The target was the N-terminal domain-containing protein of the Mu-like prophage FluMu from Rodentibacter, and the starting binder was an antibody Fv, one heavy and one light variable domain. Residues are numbered sequentially along each chain, not by an antibody scheme.

Target: MDETPKPDENEAEKSNAEQVKIESNVIEPVAYSVKLRPIHPQSSYGRAGFRFTKEAETVIDVNDITPDKVILLAEDPWLELIPVCEE

Starting design, heavy then light: VH: EVQLVESGPALVKPTQTLTLTCSFSGFSLDDPTLGISWIRQPPGKALEWLALIKPSESDKYITYSSSLKTRLTISKDTSKSQVVLTMTNMDPVDTATYYCARFYLPSEEPEWALDLWGRGTLVTVSS VL: QPVLTQPPSASGTPGQRVTISCSGSSSNIGRTDVSWYQQVPGTAPKLLIYGNSNRASGVPDRFSGSKSATSASLAISGLQSEDEADYYCAALDISGTLDVVFGGGTKLTVL

Co-folded model of the target and the binder:
Amino acid sequence: MDETPKPDENEAEKSNAEQVKIESNVIEPVAYSVKLRPIHPQSSYGRAGFRFTKEAETVIDVNDITPDKVILLAEDPWLELIPVCEE
Amino acid sequence: EVQLVESGPALVKPTQTLTLTCSFSGFSLDDPTLGISWIRQPPGKALEWLALIKPSESDKYITYSSSLKTRLTISKDTSKSQVVLTMTNMDPVDTATYYCARFYLPSEEPEWALDLWGRGTLVTVSS
Amino acid sequence: QPVLTQPPSASGTPGQRVTISCSGSSSNIGRTDVSWYQQVPGTAPKLLIYGNSNRASGVPDRFSGSKSATSASLAISGLQSEDEADYYCAALDISGTLDVVFGGGTKLTVL
Repeated sequence: MDETPKPDENEAEKSNAEQVKIESNVIEPVAYSVKLRPIHPQSSYGRAGFRFTKEAETVIDVNDITPDKVILLAEDPWLELIPVCEE
Repeated sequence: EVQLVESGPALVKPTQTLTLTCSFSGFSLDDPTLGISWIRQPPGKALEWLALIKPSESDKYITYSSSLKTRLTISKDTSKSQVVLTMTNMDPVDTATYYCARFYLPSEEPEWALDLWGRGTLVTVSS
Repeated sequence: QPVLTQPPSASGTPGQRVTISCSGSSSNIGRTDVSWYQQVPGTAPKLLIYGNSNRASGVPDRFSGSKSATSASLAISGLQSEDEADYYCAALDISGTLDVVFGGGTKLTVL
């Protein structure tokens, strides 16, 4: 009926450190899929050195873009950015 | 020199249709980053946006205030530097100064602005 | 009814710093850039700030803008008597069709 928290806490402490490390580092994108939102008044739109359209996604390899530029794209009102992750 | 000038009737009777013209010079609306917007301001009250046209052939775009869209039509004459707004079924509450302004939305930045305004034209709706 | 909320009035004495707030929602200020317009009584509005914090050409550097979450702020440092005007914030609302939305305006008085 009662669980024994002490063994779980010790495993939890080790697991927590590993889980925290894993959670902070496990899901890394390999690319970003970016598309111009239909509500934007023009057919194409440039940002951070890339150009986007409403009809097709632009896939940007993670090695072709800096983290600062990823933030610019993610915060842009006219763009939809979706991380692409390995399986 | 870049200018916008509003023209139209100073007095309109209730139920009539208002037609306003924005004559502009010093820039071209073939530029897809530019458009013309109409804004009104009742005496002593806040600005209220009415409509936007971006008439570039490759990227034509028209949008209206959601609350007034059934009463508004905005268009551009292809042969003139003029944008026309019509507003149907005028009422005394539509008494306002009507402005046209240049709308700017660059193709490489998220910013936007109404960066140049006409001096406005007062339209009084009264029987 | 204005979509964005501003205080109806603000005041200061010459040399002081005054701020004017502008509150919106996730579909306007939370997504799109804020611009600010100055309207001296009897005149048309003119662009003051665009892109949240960029001054338009000819605007003194004592005017500054900022944005956080769904709110924006216009600050005027070193207040001068010619700053007495109405101030409007604006954004694009993208919850449906693209709409330009304004605040209700703030009348700034220099005492």

The starting Fv sat on a target surface made of two stretches, Arg37 to Arg51 and Glu75 to Trp78. The heavy chain covered most of it. In CDR-H2, heavy Asp59 hydrogen-bonded to target Ser43, heavy Tyr61 bonded to the backbone of Ile39 and lay on Pro41, and heavy Lys54 also rested on Pro41. In CDR-H3, heavy Leu105 filled a patch formed by target His40, Pro41 and Trp78. Further along that loop, heavy Glu108 and Glu109 formed salt bridges with target Arg51 and Arg47, and heavy Pro110 touched Arg47 and Pro77. The light chain added a greasy cluster from CDR-L3, Leu92, Ile94 and Leu98, against target Ile39, Pro41 and Trp78. Light Arg31 lay close to target Arg37, a pairing of like charges. The structures and the changes in binding described here were all computed, not measured.

The first variant carried two heavy-chain mutations, p.Ser58Glu in CDR-H2 and p.Glu109Ser in CDR-H3. Versus the starting design, it was probably the stronger binder, by a large predicted margin, and it became the running best. Heavy residue 58 had no steady target contact before or after. At 109, the salt bridge to target Arg47 disappeared, while the backbone hydrogen bond to Tyr45 remained. Nearby, heavy Glu57 gained a hydrogen bond to target Ser43 as heavy Asp59 lost its contacts with Gln42 and Ser43. The contacts do not account for so large a gain, and the two mutations cannot be separated.

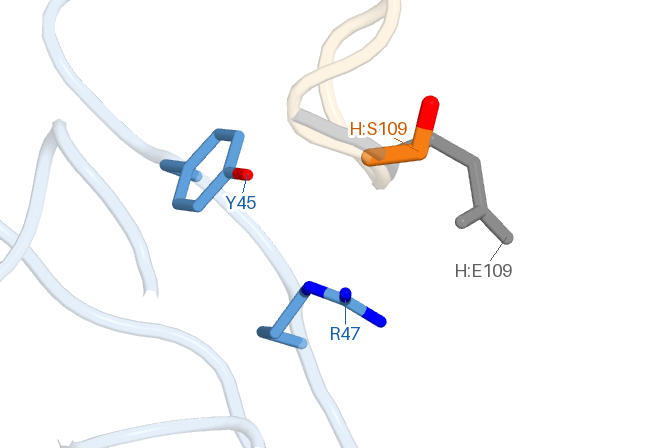
Close-up of heavy p.Glu109Ser with target Tyr45 and Arg47; the old side chain is gray, the new one orange and the target's residues blue. Only one of the repeated predictions is pictured each time, with dashes for its possible hydrogen bonds; the discussion ignores those that don't recur across predictions.

Next came heavy p.Glu57Asp, in CDR-H2. Regarding the target, this variant was predicted to be about as good a binder as the running best, which stayed in place. Glu57 had hydrogen-bonded to target Ser43; Asp57 kept that bond and also lay against the same serine. The likely reason is that aspartate keeps the negative charge and is only slightly shorter.

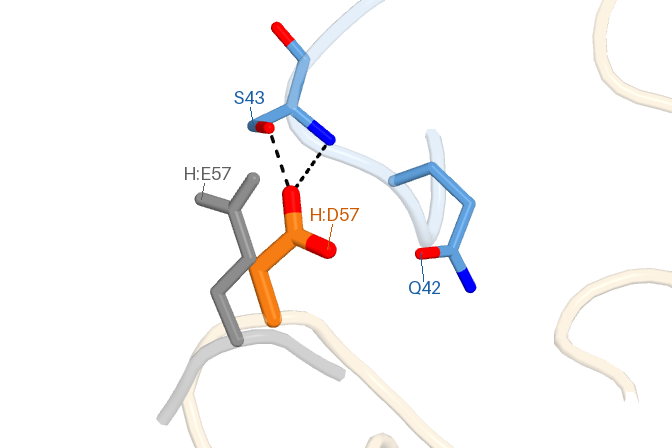
Close-up of heavy p.Glu57Asp with target Gln42 and Ser43.

Another variant paired heavy p.Pro106Ile in CDR-H3 with light p.Ile94Trp in CDR-L3. The prediction flagged a probable, large affinity loss, and neither mutation was kept. Heavy Pro106 had made only slight contact with target His40, Gln42 and Tyr45, whereas light Ile94 had been seated on Ile39 and Trp78. No reliable placement emerged for the variant, so its new contacts cannot be read. Tryptophan is much larger than isoleucine and may not have fitted, but the pair leaves the blame unassigned.

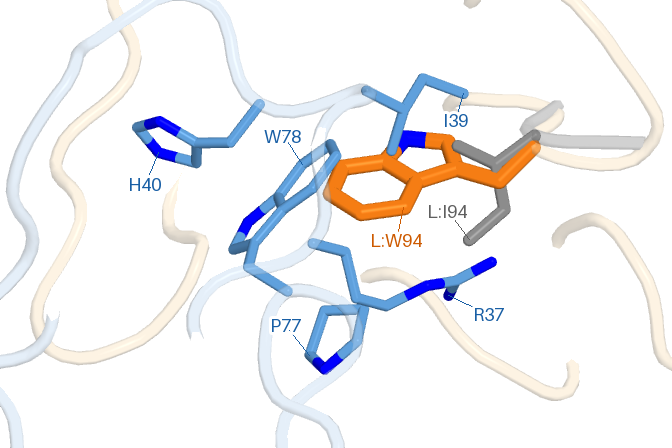
Close-up of light p.Ile94Trp, the variant laid onto the earlier design's pose, with target Arg37, Ile39, His40, Pro77 and Trp78.

Two mutations in CDR-L3 followed, light p.Gly96Ile and light p.Leu98Gly. What this variant was predicted to do to binding, relative to the running best, was reduce it greatly, so the running best was unchanged. Light Gly96 had only grazed target Ile39, but light Leu98 had covered Ile39, Pro41 and Trp78. Glycine has no side chain with which to cover that nonpolar patch, a plausible source of the loss. The model gave no dependable pose, and the new isoleucine could have contributed.

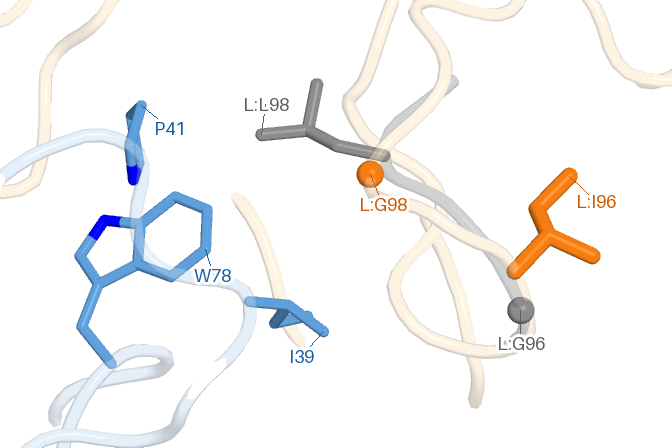
Close-up of light p.Leu98Gly and light p.Gly96Ile with target Ile39, Pro41 and Trp78.

The same loop was then altered by light p.Ile94Leu together with light p.Leu98Asp. In silico, the pair should lower affinity for the target, and by a wide margin; it was set aside. Both original side chains had lain on target Ile39 and Trp78, with Leu98 also reaching Pro41. Aspartate would bring a charge to this greasy surface, which probably suits it poorly. Again the variant could not be placed with confidence, and this pair alone does not say which mutation mattered.

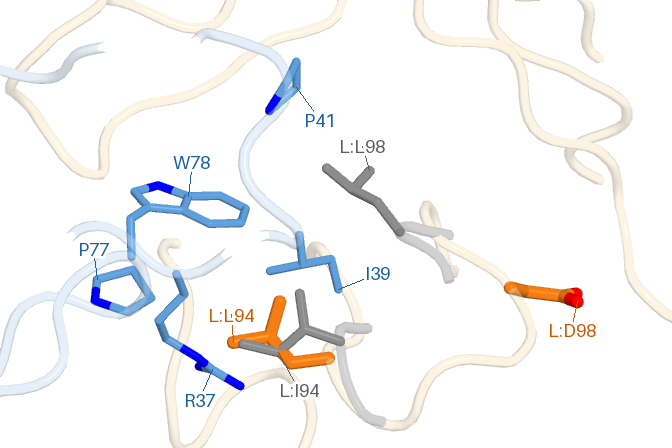
Close-up of light p.Ile94Leu and light p.Leu98Asp, the variant laid onto the earlier design's pose, with target Arg37, Ile39, Pro41, Pro77 and Trp78.

Light p.Ile94Leu was also tested alone. The complex it formed with the target was likely no different in tightness from that of the running best, which was retained. Leu94 held on to Ile39 and Trp78 and added Pro77, while light Arg31 gained contacts with target Pro77 and the backbone of Leu79. Leucine and isoleucine are similar in size and greasiness, which probably explains the tolerance. By comparison, the damage in the preceding pair seems to have depended on Asp98.

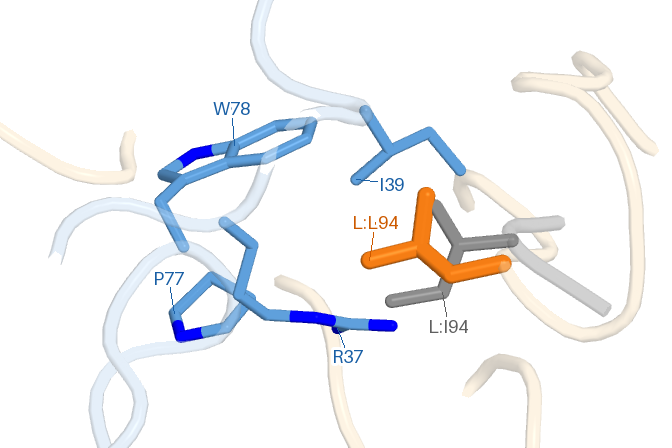
Close-up of light p.Ile94Leu with target Arg37, Ile39, Pro77 and Trp78.

Attention moved to the far end of CDR-H3 with heavy p.Pro110Tyr. Versus the running best, this variant was probably the weaker binder, by a large predicted margin, and it was not carried forward. Pro110 had nestled against target Arg47 and Pro77. Tyr110 instead touched Asp76, Pro77 and Trp78, and the whole pose shifted: heavy Ser107 lost its backbone bond to Gly46, and light Ile94 lost Trp78. The bulkier ring may have pushed the loop out of place, so its extra contacts came at a cost elsewhere.

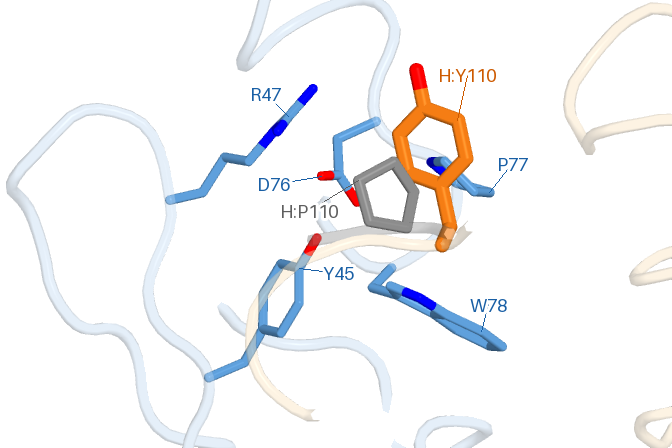
Close-up of heavy p.Pro110Tyr with target Tyr45, Arg47, Asp76, Pro77 and Trp78.

The next variant returned to CDR-L3 with light p.Leu92Met and light p.Ile94Arg. Regarding the target, it was predicted to be a far worse binder than the running best, which remained the parent. Light Leu92 had lain on target Trp78 and light Ile94 on Ile39 and Trp78. Arg94 would put a positive charge among nonpolar residues and near target Arg37, a likely poor match. The pose was too uncertain to show what replaced the old contacts, and the effect of Met92 was not isolated.

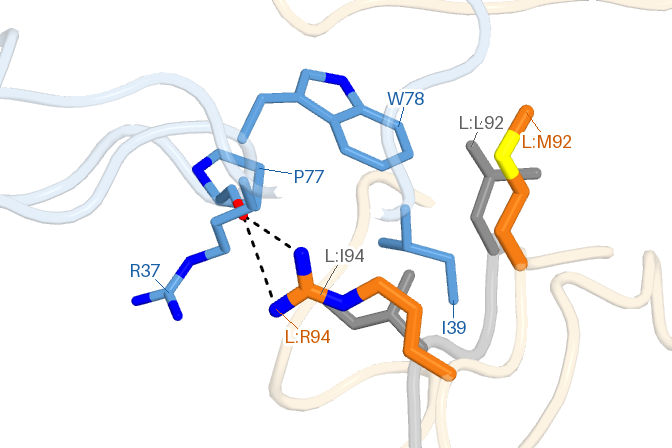
Close-up of light p.Ile94Arg and light p.Leu92Met with target Arg37, Ile39, Pro77 and Trp78.

Heavy p.Ser107Asp in CDR-H3 was then combined with light p.Gly96Glu in CDR-L3. Flag on this pair: possible affinity gain, a plain one in the prediction, and both mutations entered the new running best. Ser107 had met target Gly46 only backbone to backbone. Asp107 used its side chain to bond to the Gly46 backbone and formed a salt bridge with Arg51, while neighboring heavy Glu108 gained its own contacts with Gly46. Light residue 96 merely skimmed Ile39 in both versions. An added acid facing a basic target residue is a reasonable explanation, though the mutations were not tested separately.

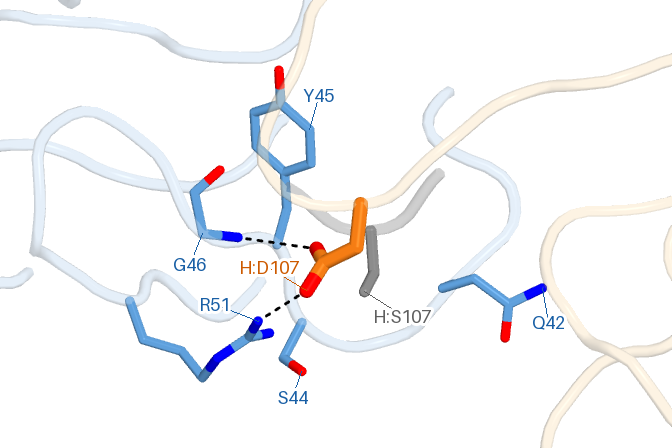
Close-up of heavy p.Ser107Asp with target Gln42, Ser44, Tyr45, Gly46 and Arg51.

Heavy p.Glu57Asp was revisited in this new background. What it was predicted to do to binding, relative to the running best, was essentially nothing, and Glu57 stayed. The hydrogen bond to target Ser43 persisted, joined by bonds to the backbone of Ser43 and, from the binder's own backbone, to Gln42. These additions brought no predicted benefit, perhaps because the shared acidic group already did the main work.

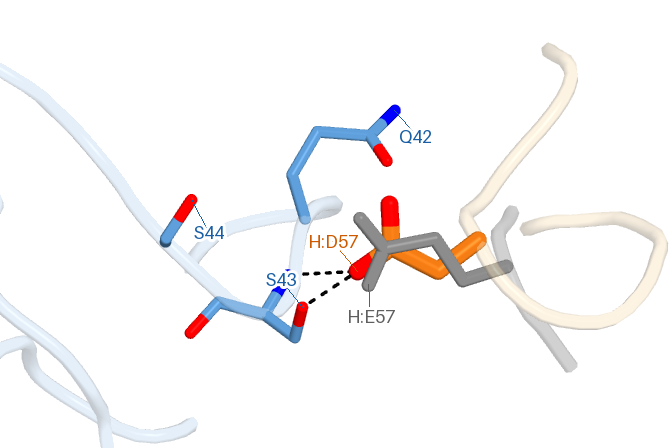
Close-up of heavy p.Glu57Asp with target Gln42, Ser43 and Ser44.

Another CDR-H3 variant restored two earlier residues, through heavy p.Asp107Ser and heavy p.Ser109Glu. In silico, the pair should lower affinity for the target, by a plain amount, so Asp107 and Ser109 were kept. Ser107 fell back to a backbone bond with Gly46 and lost the salt bridge to Arg51; heavy Glu108 also lost its contacts with Gly46. Glu109 kept only the backbone bond to Tyr45 and did not recover its former partner, Arg47. Losing the acid opposite Arg51 probably hurt, but the share owed to each mutation is unknown.

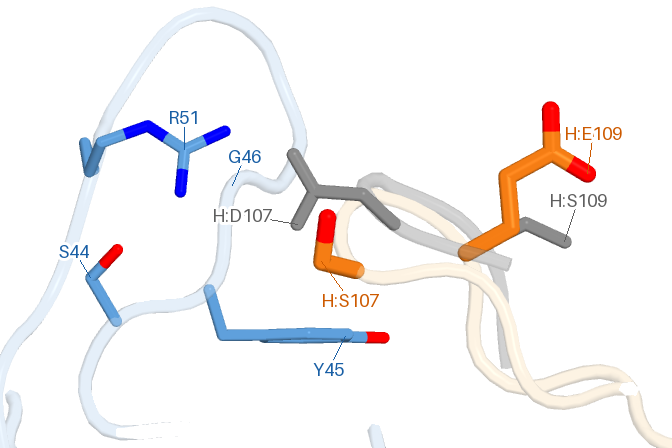
Close-up of heavy p.Asp107Ser and heavy p.Ser109Glu with target Ser44, Tyr45, Gly46 and Arg51.

In CDR-H2, heavy p.Lys54Ala was tried by itself. The complex formed by the target and this variant was likely tighter than with the running best, a plain predicted gain, and Ala54 was carried forward. Lys54 had rested on target Pro41; the small alanine made no steady contact, while heavy Leu105 added His40. Removing a charged side chain from beside a nonpolar proline may have helped, but the contacts explain the gain only in part.

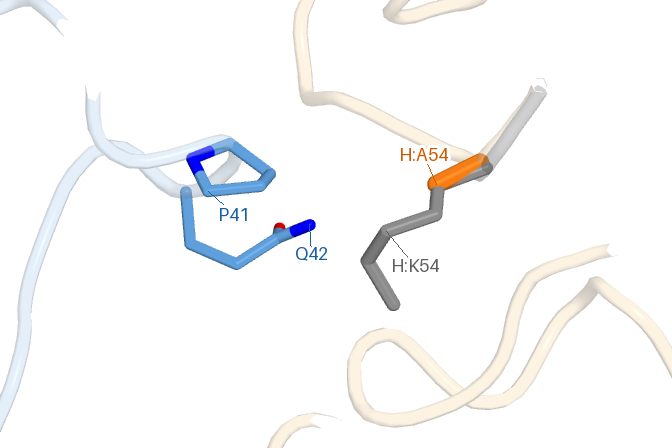
Close-up of heavy p.Lys54Ala with target Pro41 and Gln42.

A further variant joined heavy p.Tyr61Asp in CDR-H2 to heavy p.Pro110Val in CDR-H3. Versus the running best, it was probably a much weaker binder, and neither mutation was accepted. Tyr61 had bonded to the backbone of Ile39 and covered Ile39 and Pro41. Asp61 turned to Gln42 and Ser43 and formed a salt bridge with the target's Lys54, as the pose shifted. Val110 exchanged Arg47 for Trp78. A small acid cannot replace the tyrosine's broad aromatic surface, which may explain part of the loss; Val110 may explain the rest.

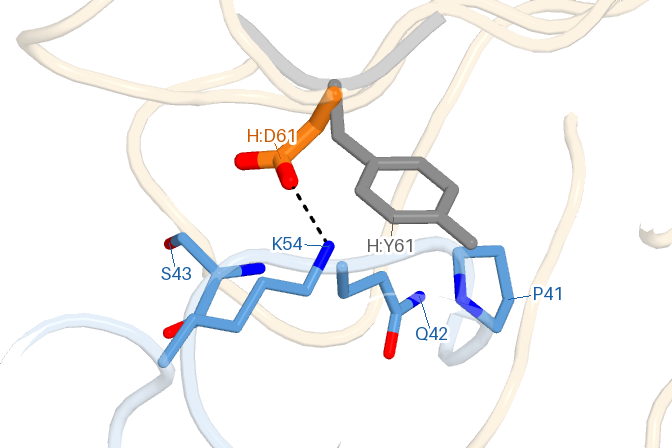
Close-up of heavy p.Tyr61Asp, the old binder laid onto the new pose, with target Pro41, Gln42, Ser43 and Lys54.

Heavy p.Glu57Asp was then examined in the Ala54 background. Regarding the target, it was predicted to be about as good a binder as the running best, and the parent did not change. Asp57 kept the hydrogen bond to Ser43 but no longer lay against that residue. As before, the conserved charge probably made the two side chains interchangeable.

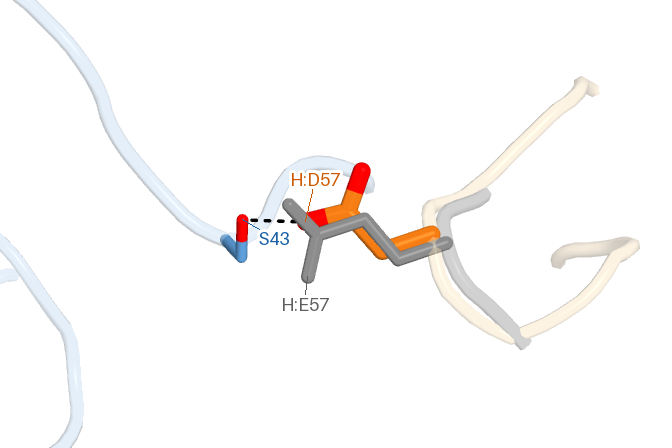
Close-up of heavy p.Glu57Asp with target Ser43.

Heavy p.Pro55Leu in CDR-H2 was paired with heavy p.Pro110Trp in CDR-H3. The flag on this pair was a probable, large affinity loss, and both were rejected. Pro55 had offered a backbone hydrogen bond to target Gln42, and Leu55 had no steady contact. Trp110 gave up Arg47 for Asp76 and Trp78, while heavy Glu57 lost its bond to Ser43 and heavy Ser109 its bond to Tyr45. The large ring at 110 may have disturbed the loop, as tyrosine seemed to, but the change at 55 could also have contributed.

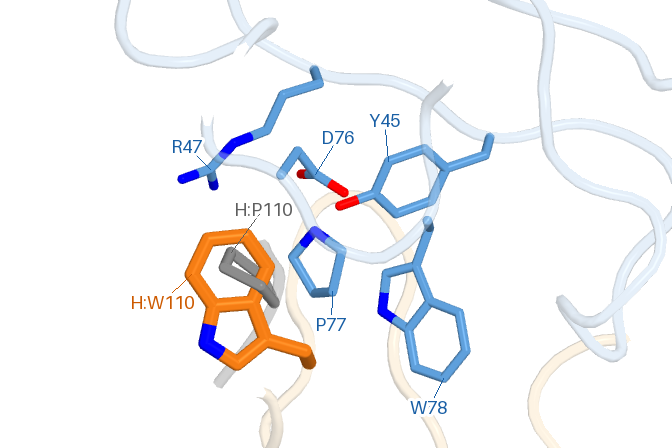
Close-up of heavy p.Pro110Trp with target Tyr45, Arg47, Asp76, Pro77 and Trp78.

The overall best was therefore the Ala54 variant, which combined heavy Ala54, Glu58, Asp107 and Ser109 with light Glu96. It was predicted to bind far better than the starting design, with a confidently modelled interface.

Final design, heavy then light: VH: EVQLVESGPALVKPTQTLTLTCSFSGFSLDDPTLGISWIRQPPGKALEWLALIAPSEEDKYITYSSSLKTRLTISKDTSKSQVVLTMTNMDPVDTATYYCARFYLPDESPEWALDLWGRGTLVTVSS VL: QPVLTQPPSASGTPGQRVTISCSGSSSNIGRTDVSWYQQVPGTAPKLLIYGNSNRASGVPDRFSGSKSATSASLAISGLQSEDEADYYCAALDISETLDVVFGGGTKLTVL

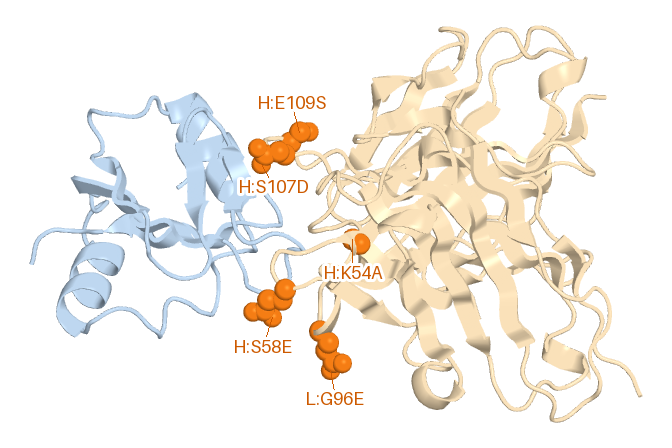
The whole final complex, target pale blue and binder pale orange, with the side chains that differ from the start as orange spheres.

Taken together, the predictions favor a binder that treats this surface as two neighborhoods. Around target Ile39, Pro41, Pro77 and Trp78, they favor greasy side chains from the light chain. Position 94 accepted isoleucine or leucine equally, while variants with tryptophan or arginine there fared badly, each alongside a second mutation. Leucine at 98 looks important, since the variants with glycine or aspartate were both much worse; the aspartate result is the clearer one, because its partner mutation was neutral alone. Leucine at light 92 and heavy 105 also lies on Trp78, though 92 was changed only in a pair and 105 never was.

Near target Gly46 and Arg51, the predictions favor acids on the heavy chain: Glu108, which was never varied, and Asp107, whose benefit was seen only in pairs. An acid is not wanted everywhere, however. Serine at 109 accompanied the better variants despite losing the salt bridge to Arg47, although that position was never tested alone. At heavy 57, either acid can serve Ser43.

Heavy Pro110 is best left alone: tyrosine was harmful by itself, and tryptophan and valine appeared in poor pairs. Tyrosine at heavy 61 and proline at heavy 55 are also sensible to keep, with less certainty. At heavy 54, alanine is favored over lysine, a reminder that removing a contact can improve predicted binding.